Biochemist: The surface our nanobody covers on this Desulfoluna acyl-CoA N-acyltransferase spans several strands, nearby loops and part of a helix.

The target: MAEMTIREARVQDADTLADMIRLSHRDVAERFDLTKENCPKHPSFCLDSWVQADFQRGVRYFFLDTDGSPSGCMALERASDQEMYVERLSVLPHRRRCGAGIRLVAHALGEAANLGVDTLGIGIISEFSELKAWYRSLGFETESVKHFDHLPFEVCFMKRWVPVTV

The starting nanobody, numbered sequentially: QVQLVESGGGLVQPGGSLRLSCAASGFLLRNNDMNWYRQVPGQGLEWVTSISVQGDTKYADSVKGRFTVSRDNPKSTVSLQMNSLKPEDTGVYYCMAKAVRLYAPAHWGQGTQVTVSS

Modelled complex:
Amino acid sequence: MAEMTIREARVQDADTLADMIRLSHRDVAERFDLTKENCPKHPSFCLDSWVQADFQRGVRYFFLDTDGSPSGCMALERASDQEMYVERLSVLPHRRRCGAGIRLVAHALGEAANLGVDTLGIGIISEFSELKAWYRSLGFETESVKHFDHLPFEVCFMKRWVPVTV
Amino acid sequence: QVQLVESGGGLVQPGGSLRLSCAASGFLLRNNDMNWYRQVPGQGLEWVTSISVQGDTKYADSVKGRFTVSRDNPKSTVSLQMNSLKPEDTGVYYCMAKAVRLYAPAHWGQGTQVTVSS
Repeated sequence: MAEMTIREARVQDADTLADMIRLSHRDVAERFDLTKENCPKHPSFCLDSWVQADFQRGVRYFFLDTDGSPSGCMALERASDQEMYVERLSVLPHRRRCGAGIRLVAHALGEAANLGVDTLGIGIISEFSELKAWYRSLGFETESVKHFDHLPFEVCFMKRWVPVTV
Repeated sequence: QVQLVESGGGLVQPGGSLRLSCAASGFLLRNNDMNWYRQVPGQGLEWVTSISVQGDTKYADSVKGRFTVSRDNPKSTVSLQMNSLKPEDTGVYYCMAKAVRLYAPAHWGQGTQVTVSS
């Protein structure tokens, strides 16, 4: 059985994080015809410098390690006193379907609970029905669907309430 | 809720100065690139200046050397110091926040009027 553990990443891990994010989102970019021209900030184009800038503004990154090596990651960004977002949720293609994404989301909920925020949110490509259903199975509900002039797709925002810590 | 409230506008003579302030609430300023735009009478919305989450500044050519943007993340404020004001600077000035995360809407303030007139 594969052993999965989560650890907080440090800024010196930025190159490893960026590589993992690019590799994990490449198929999404291909499926939805995303390019540096039409969606230059899509995770499939992630640079080390993006991750470094995120650390500088207080974004926290986490690795999921499988059998001692990194197989997934995510970023947690506090958007307000009440809201936290999961960004750049990534699982390497060969490590998918082993519960890695579930473990990452569970960790995000725990961090949100420790901070006392009300909601954990995500934004996804609205036409990505499989990913939407997956988040729904984890207790997320659609909050809104929005068009942005700078994106070639509609964004589905989903949120989940964070359990109150007693 | 997210709010941006501009203040500090008014009537000033050519060559004068004003300091605009933008107070943010309902979100963490440190996660947002901050921008000033203006609506000039008879023209569309014009970008004036930006200050990134890292503090890097950019200015429109028409205001370089006269305007200075700054941010104070602990106080949740952005300021625009406007010196050597010209009649062409007359307009409604808007503060705009854009979160650096990919999927985030822009948030706009209500605007504050700046009038540069003899």

What sits where?

Structural biologist: The binder's CDR1 lies along target residues 77 to 80 and reaches helical R57, which CDR2 also touches. CDR3 meets the target's R57, K41, the strand residues Y85 and E87, and a hydrophobic patch around F153. All the structures and binding effects we discuss are predicted, not measured.

Biochemist: Start with L28->F + L102->Q. The binder's L28 rests against target R78, A79 and S80, with a backbone hydrogen bond to A79, and L102 touches target K41. Should this pair be avoided?

Structural biologist: No, predicted binding rises greatly, and this becomes the parent sequence, our basis for comparison. F28 keeps leucine's contacts and adds target D81, while Q102 touches target P43 instead. The broader ring may cover the loop better, but either edit could be responsible.

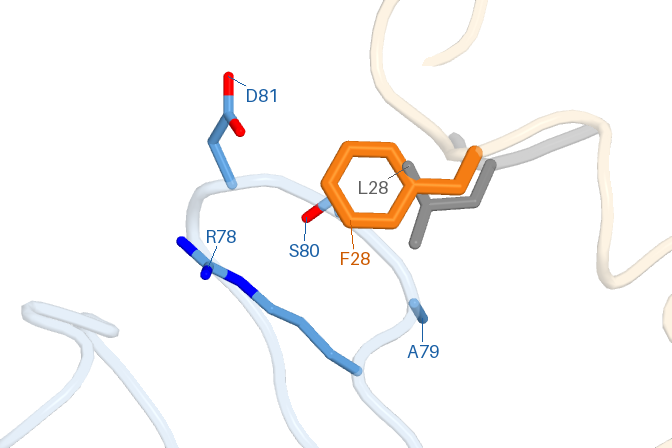
L28->F beside target R78, A79, S80 and D81, with the old side chain gray, the new one orange and target residues blue. Throughout, dashed lines are the polar contacts of just the one model drawn; a bond that most other predictions lack is treated as absent in the text.

Biochemist: Any benefit from F28->D + Y103->W? F28 covers that loop, and Y103 lies against target G123, L151, F153, V155 and F157.

Structural biologist: None, it's a major predicted liability, with no dependable binding pose. Aspartate could be repelled by target D81, or tryptophan could crowd the patch.

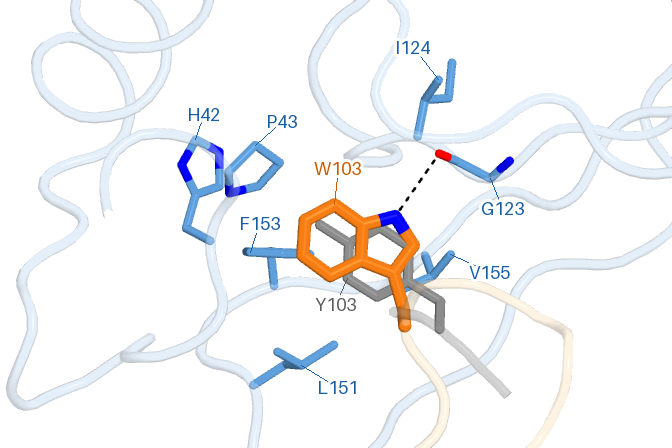
Y103->W near target G123, L151, F153 and V155.

Biochemist: Could Y103->I alone, on that hydrophobic patch, boost predicted affinity?

Structural biologist: No, predicted binding falls sharply, and the binder's placement becomes uncertain. Hydrophobicity alone seems insufficient; a short, branched side chain may not span what tyrosine does.

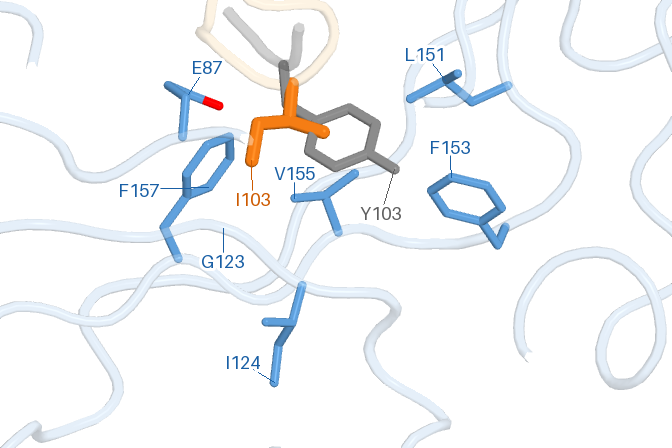
Y103->I near target L151, F153, V155 and F157.

Biochemist: In the parent sequence, R101 touches target Y85 and E87 and forms a salt bridge with E77. Should R101->W be avoided?

Structural biologist: Yes, predicted binding drops steeply, and no clear pose emerges. Tryptophan puts a rigid, neutral ring beside two glutamates, which probably suit arginine's charge and reach.

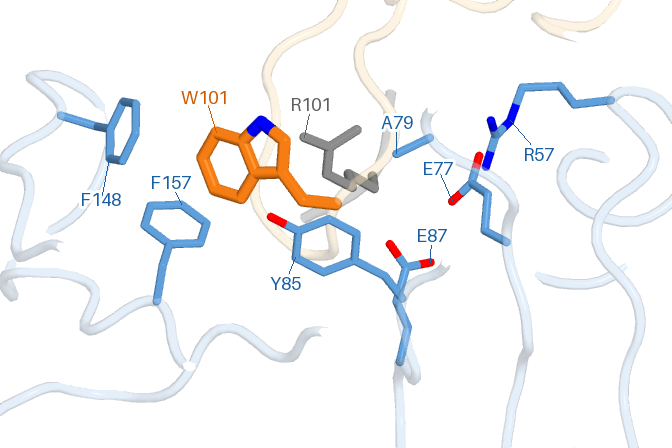
R101->W near target E77, Y85 and E87.

Biochemist: N31 touches target E77 and hydrogen-bonds to R57 and the R78 backbone. Any benefit from N31->S?

Structural biologist: None, it's a predicted liability, though less severe. S31 hydrogen-bonds to E77 instead, and the binder's R101 loses its contact and salt bridge there. Q102 gains a hydrogen bond to the target's K41 backbone, apparently too little compensation. Serine may be too short to link R57 and R78.

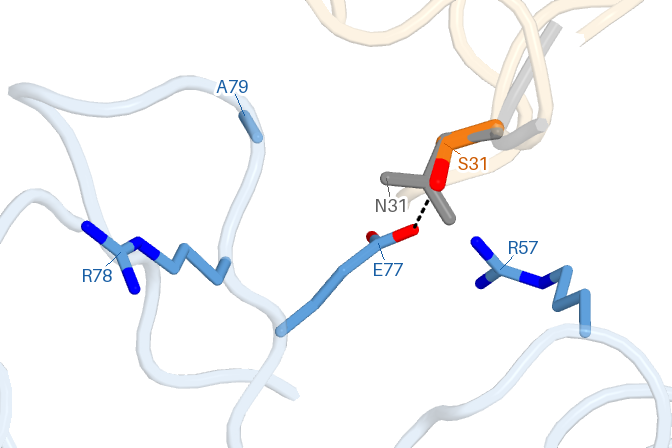
N31->S near target R57, E77 and R78.

Biochemist: Could F28->I + Q102->I strengthen modelled binding? F28 lies along target R78 to D81, and Q102 touches P43.

Structural biologist: No, expected binding is far weaker, without a trustworthy pose. Isoleucine branches close to the backbone and might sit poorly at 28, but this design can't separate the edits.

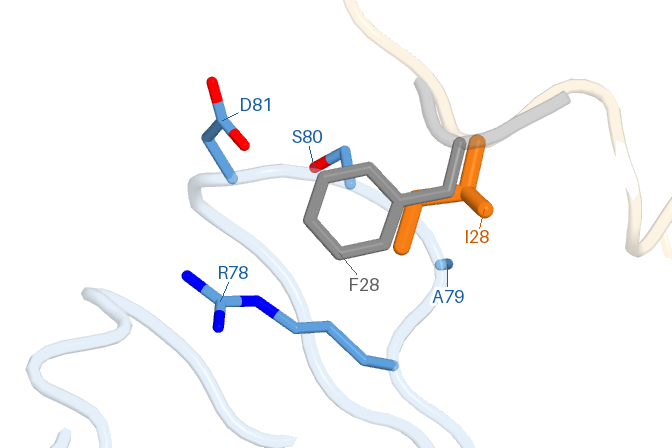
F28->I beside target R78, A79, S80 and D81.

Biochemist: R30 only grazes target R57 and R78, while R101 pairs with E77. Should R30->D + R101->K be avoided?

Structural biologist: Yes, modelled binding falls a long way, and the arrangement is unresolved. Lysine keeps the charge but lacks arginine's flat, multiply hydrogen-bonding tip, which may matter. The charge reversal at 30 could also contribute.

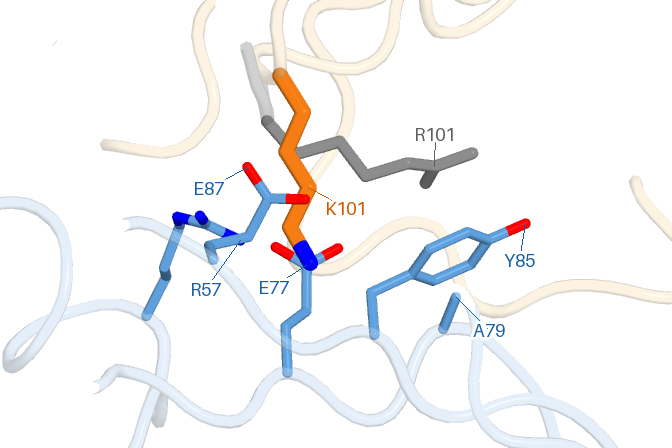
R101->K near target E77, Y85 and E87, with the variant overlaid on the parent's pose.

Biochemist: Any gain from A99->S + Y103->F? A99 has no consistent target contact, and Y103 occupies the hydrophobic patch.

Structural biologist: None, the predicted loss is large, with no reliable complex. Tyrosine's hydroxyl might matter, although no hydrogen bond from it shows in the parent sequence. Alternatively, serine might disturb CDR3's shape.

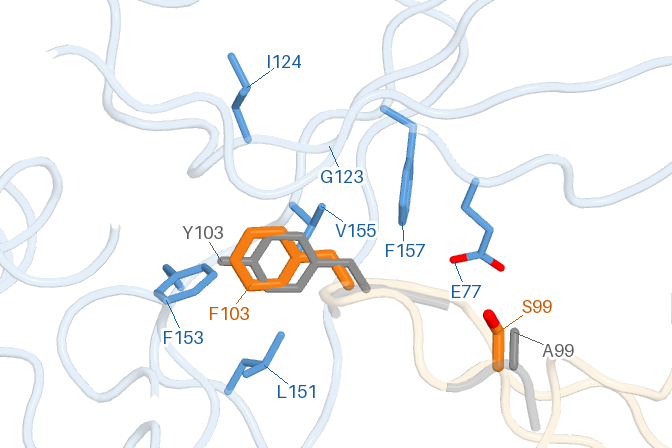
Y103->F + A99->S, with target G123, F153, V155 and F157.

Biochemist: Could F28->R + Y103->W, at the loop around target S80 and the patch around F153, raise computed affinity?

Structural biologist: No, it is predicted to lower it greatly, and the docking is uncertain. Arginine might clash electrostatically with target R78. Both designs containing W103 fare badly, but each also gives up F28, so the cause stays open.

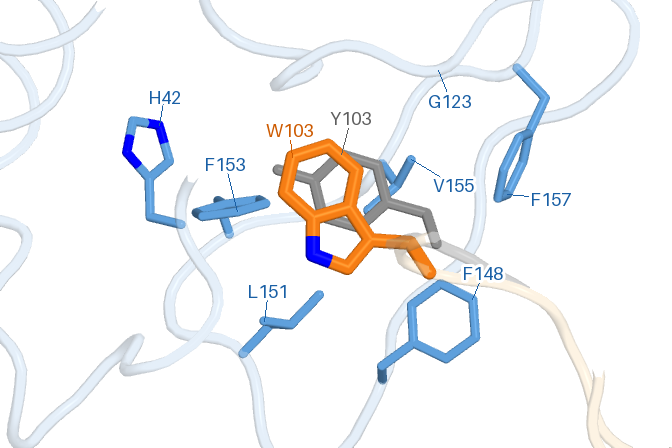
Y103->W near target L151, F153, V155 and F157.

Biochemist: F27 just brushes target A79 and S80. Should F27->N be avoided?

Structural biologist: Yes, computed binding drops heavily, leaving no convincing pose. Such slight contacts don't explain that. The ring may support CDR1's fold, as it often does in antibodies.

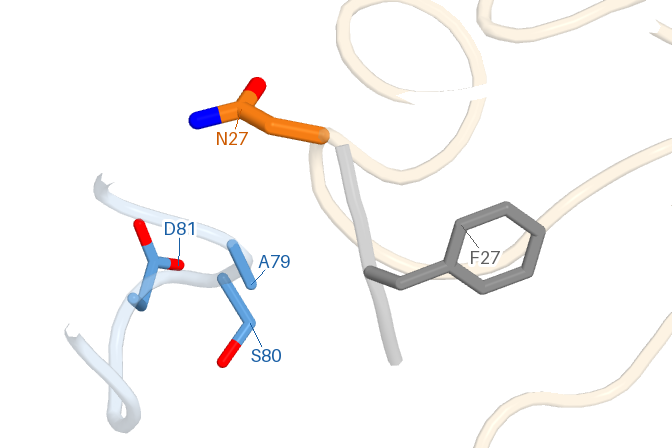
F27->N near target A79, S80 and D81, with the variant overlaid on the parent's pose.

Biochemist: Any benefit from F28->M + N31->Y? F28 covers target R78 to D81, and N31 bonds to R57 and R78.

Structural biologist: None, it's a serious liability in the prediction, and the binder finds no settled position. Tyrosine may be too bulky for the amide's place, or methionine too flexible to replace the ring.

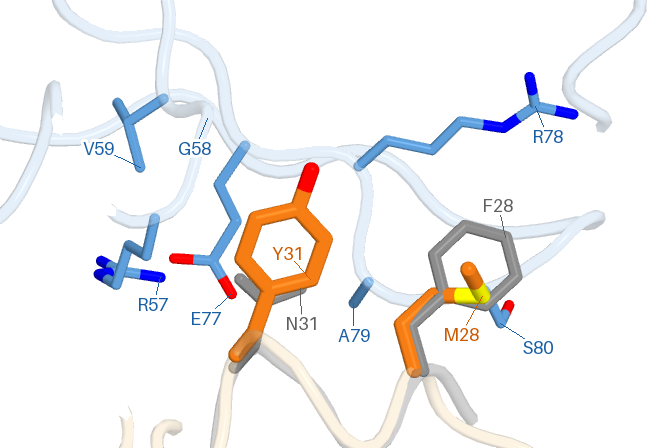
N31->Y + F28->M near target R57, E77, R78 and S80, with the variant overlaid on the parent's pose.

Biochemist: Could F28->L + N31->L, changing those same contacts, improve expected binding?

Structural biologist: No, predicted binding is much weaker, again without a credible pose. The starting nanobody docks with L28, so I suspect L31, whose side chain cannot hydrogen-bond. Reverting 28 may cost something too.

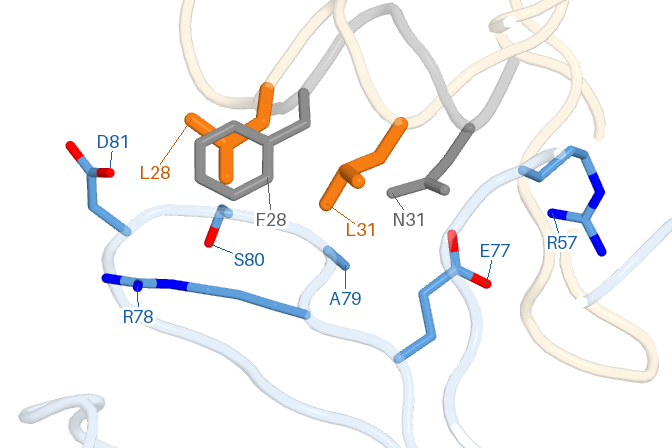
F28->L + N31->L near target R57, E77, R78 and S80.

Biochemist: Should R101->M + Y103->S be avoided? Those residues meet the target's glutamates and its hydrophobic patch, respectively.

Structural biologist: Yes, expected binding plunges, and the pose is undetermined. The salt bridge becomes impossible and the aromatic ring disappears; either loss might be enough.

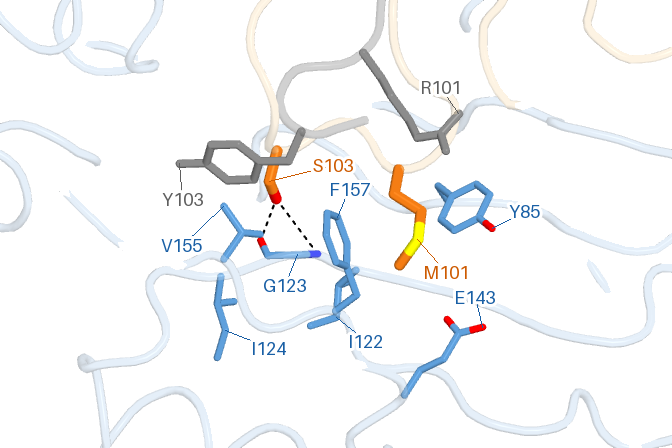
Y103->S + R101->M near target Y85, G123, V155 and F157.

Biochemist: Any benefit from N31->Q + Q102->I? N31 links target R57, E77 and R78, and Q102 touches P43.

Structural biologist: Yes, a clear predicted benefit, making this the new parent sequence. Q31 preserves asparagine's contacts, and I102 touches target K41. The binder's R30 gains a hydrogen bond to the R57 backbone, while R101 loses some packing against E77 but keeps the salt bridge. The longer amide may ease CDR1's fit, or isoleucine may suit lysine's aliphatic stem. Since I102 is tolerated here, F28->I looks the likelier culprit in their earlier pairing.

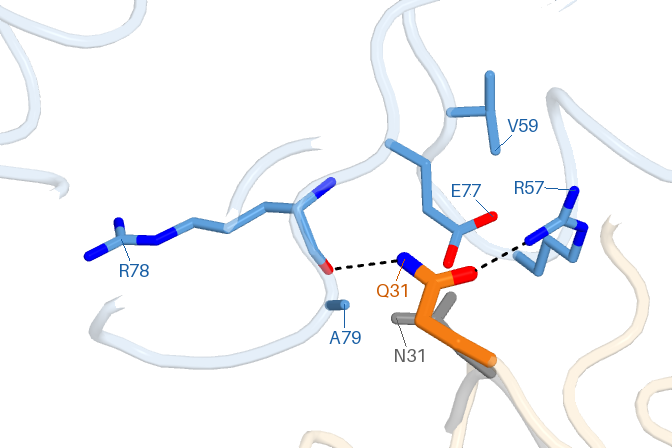
N31->Q near target R57, E77 and R78.

Biochemist: In this parent sequence, F27 still only skims target A79 and S80. Could F27->N boost predicted affinity here?

Structural biologist: No, it is expected to weaken binding drastically, with no dependable placement. The same result in both backgrounds fits a structural role for the ring.

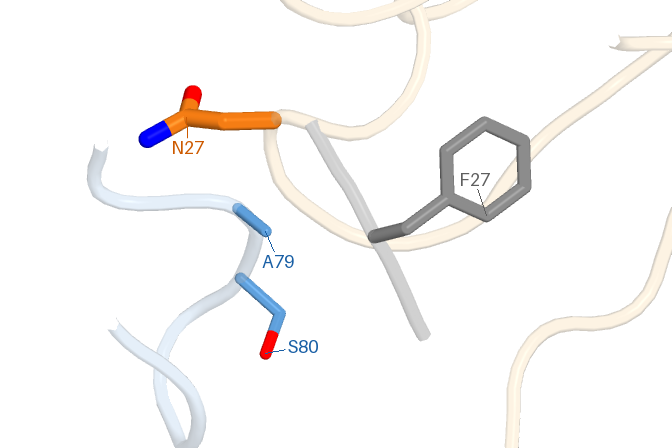
F27->N near target A79 and S80, with the variant overlaid on the parent's pose.

Biochemist: And should R101->W be avoided here, where R101 still pairs with target E77 and touches Y85 and E87?

Structural biologist: Yes, modelled binding again falls sharply, and the complex is ill defined. This acidic spot still appears to need arginine's charge and shape.

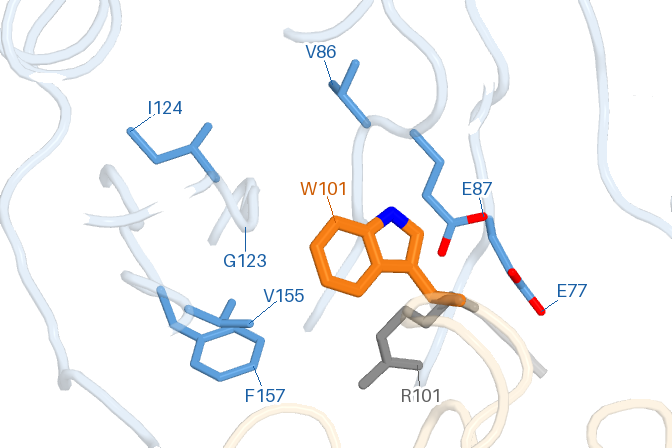
R101->W near target E77, E87, V155 and F157.

Biochemist: P105 makes only glancing contact with target K146, F148 and F157. Any benefit from P105->V?

Structural biologist: Yes, predicted binding plainly improves, and the edit joins the parent sequence. V105 settles against K146 and F148. Its methyl groups probably suit the lysine stem and aromatic ring, and removing proline may let CDR3 adjust.

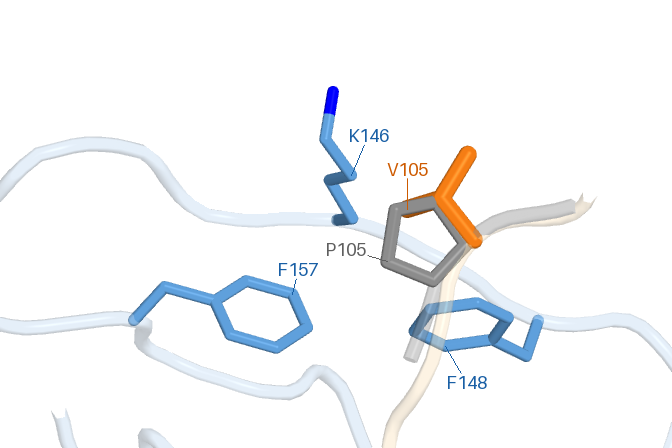
P105->V near target K146, F148 and F157.

Biochemist: Which design comes out best overall?

Structural biologist: That one, which differs from the start by L28->F + N31->Q + L102->I + P105->V. It is predicted to bind far better, with a confidently modelled interface.

Its sequence: QVQLVESGGGLVQPGGSLRLSCAASGFFLRQNDMNWYRQVPGQGLEWVTSISVQGDTKYADSVKGRFTVSRDNPKSTVSLQMNSLKPEDTGVYYCMAKAVRIYAVAHWGQGTQVTVSS

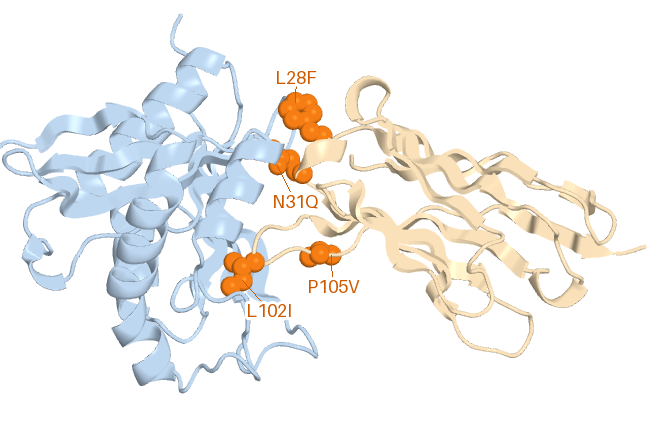
The final complex, with the target pale blue, the binder pale orange and side chains that differ from the start as orange spheres.

Biochemist: So what does this target want from a binder?

Structural biologist: In CDR1, the predictions favor phenylalanine at 28 along target R78 to D81, and an amide at 31 hydrogen-bonding to R57 and R78, with R30 also bonding to the R57 backbone. In CDR3, they favor arginine at 101 for target E77 and tyrosine at 103 for the hydrophobic patch. Around those, V100 rests against target R57, I102 against K41 and H42, and V105 against K146 and F148. The gains at 28, 31 and 102 come from paired edits, so individual credit is uncertain.

The predictions argue against serine at 31, tryptophan at 101 and isoleucine at 103, and no design replacing R101 or Y103 fares well. They also favor keeping F27, which seems to matter despite hardly touching the target.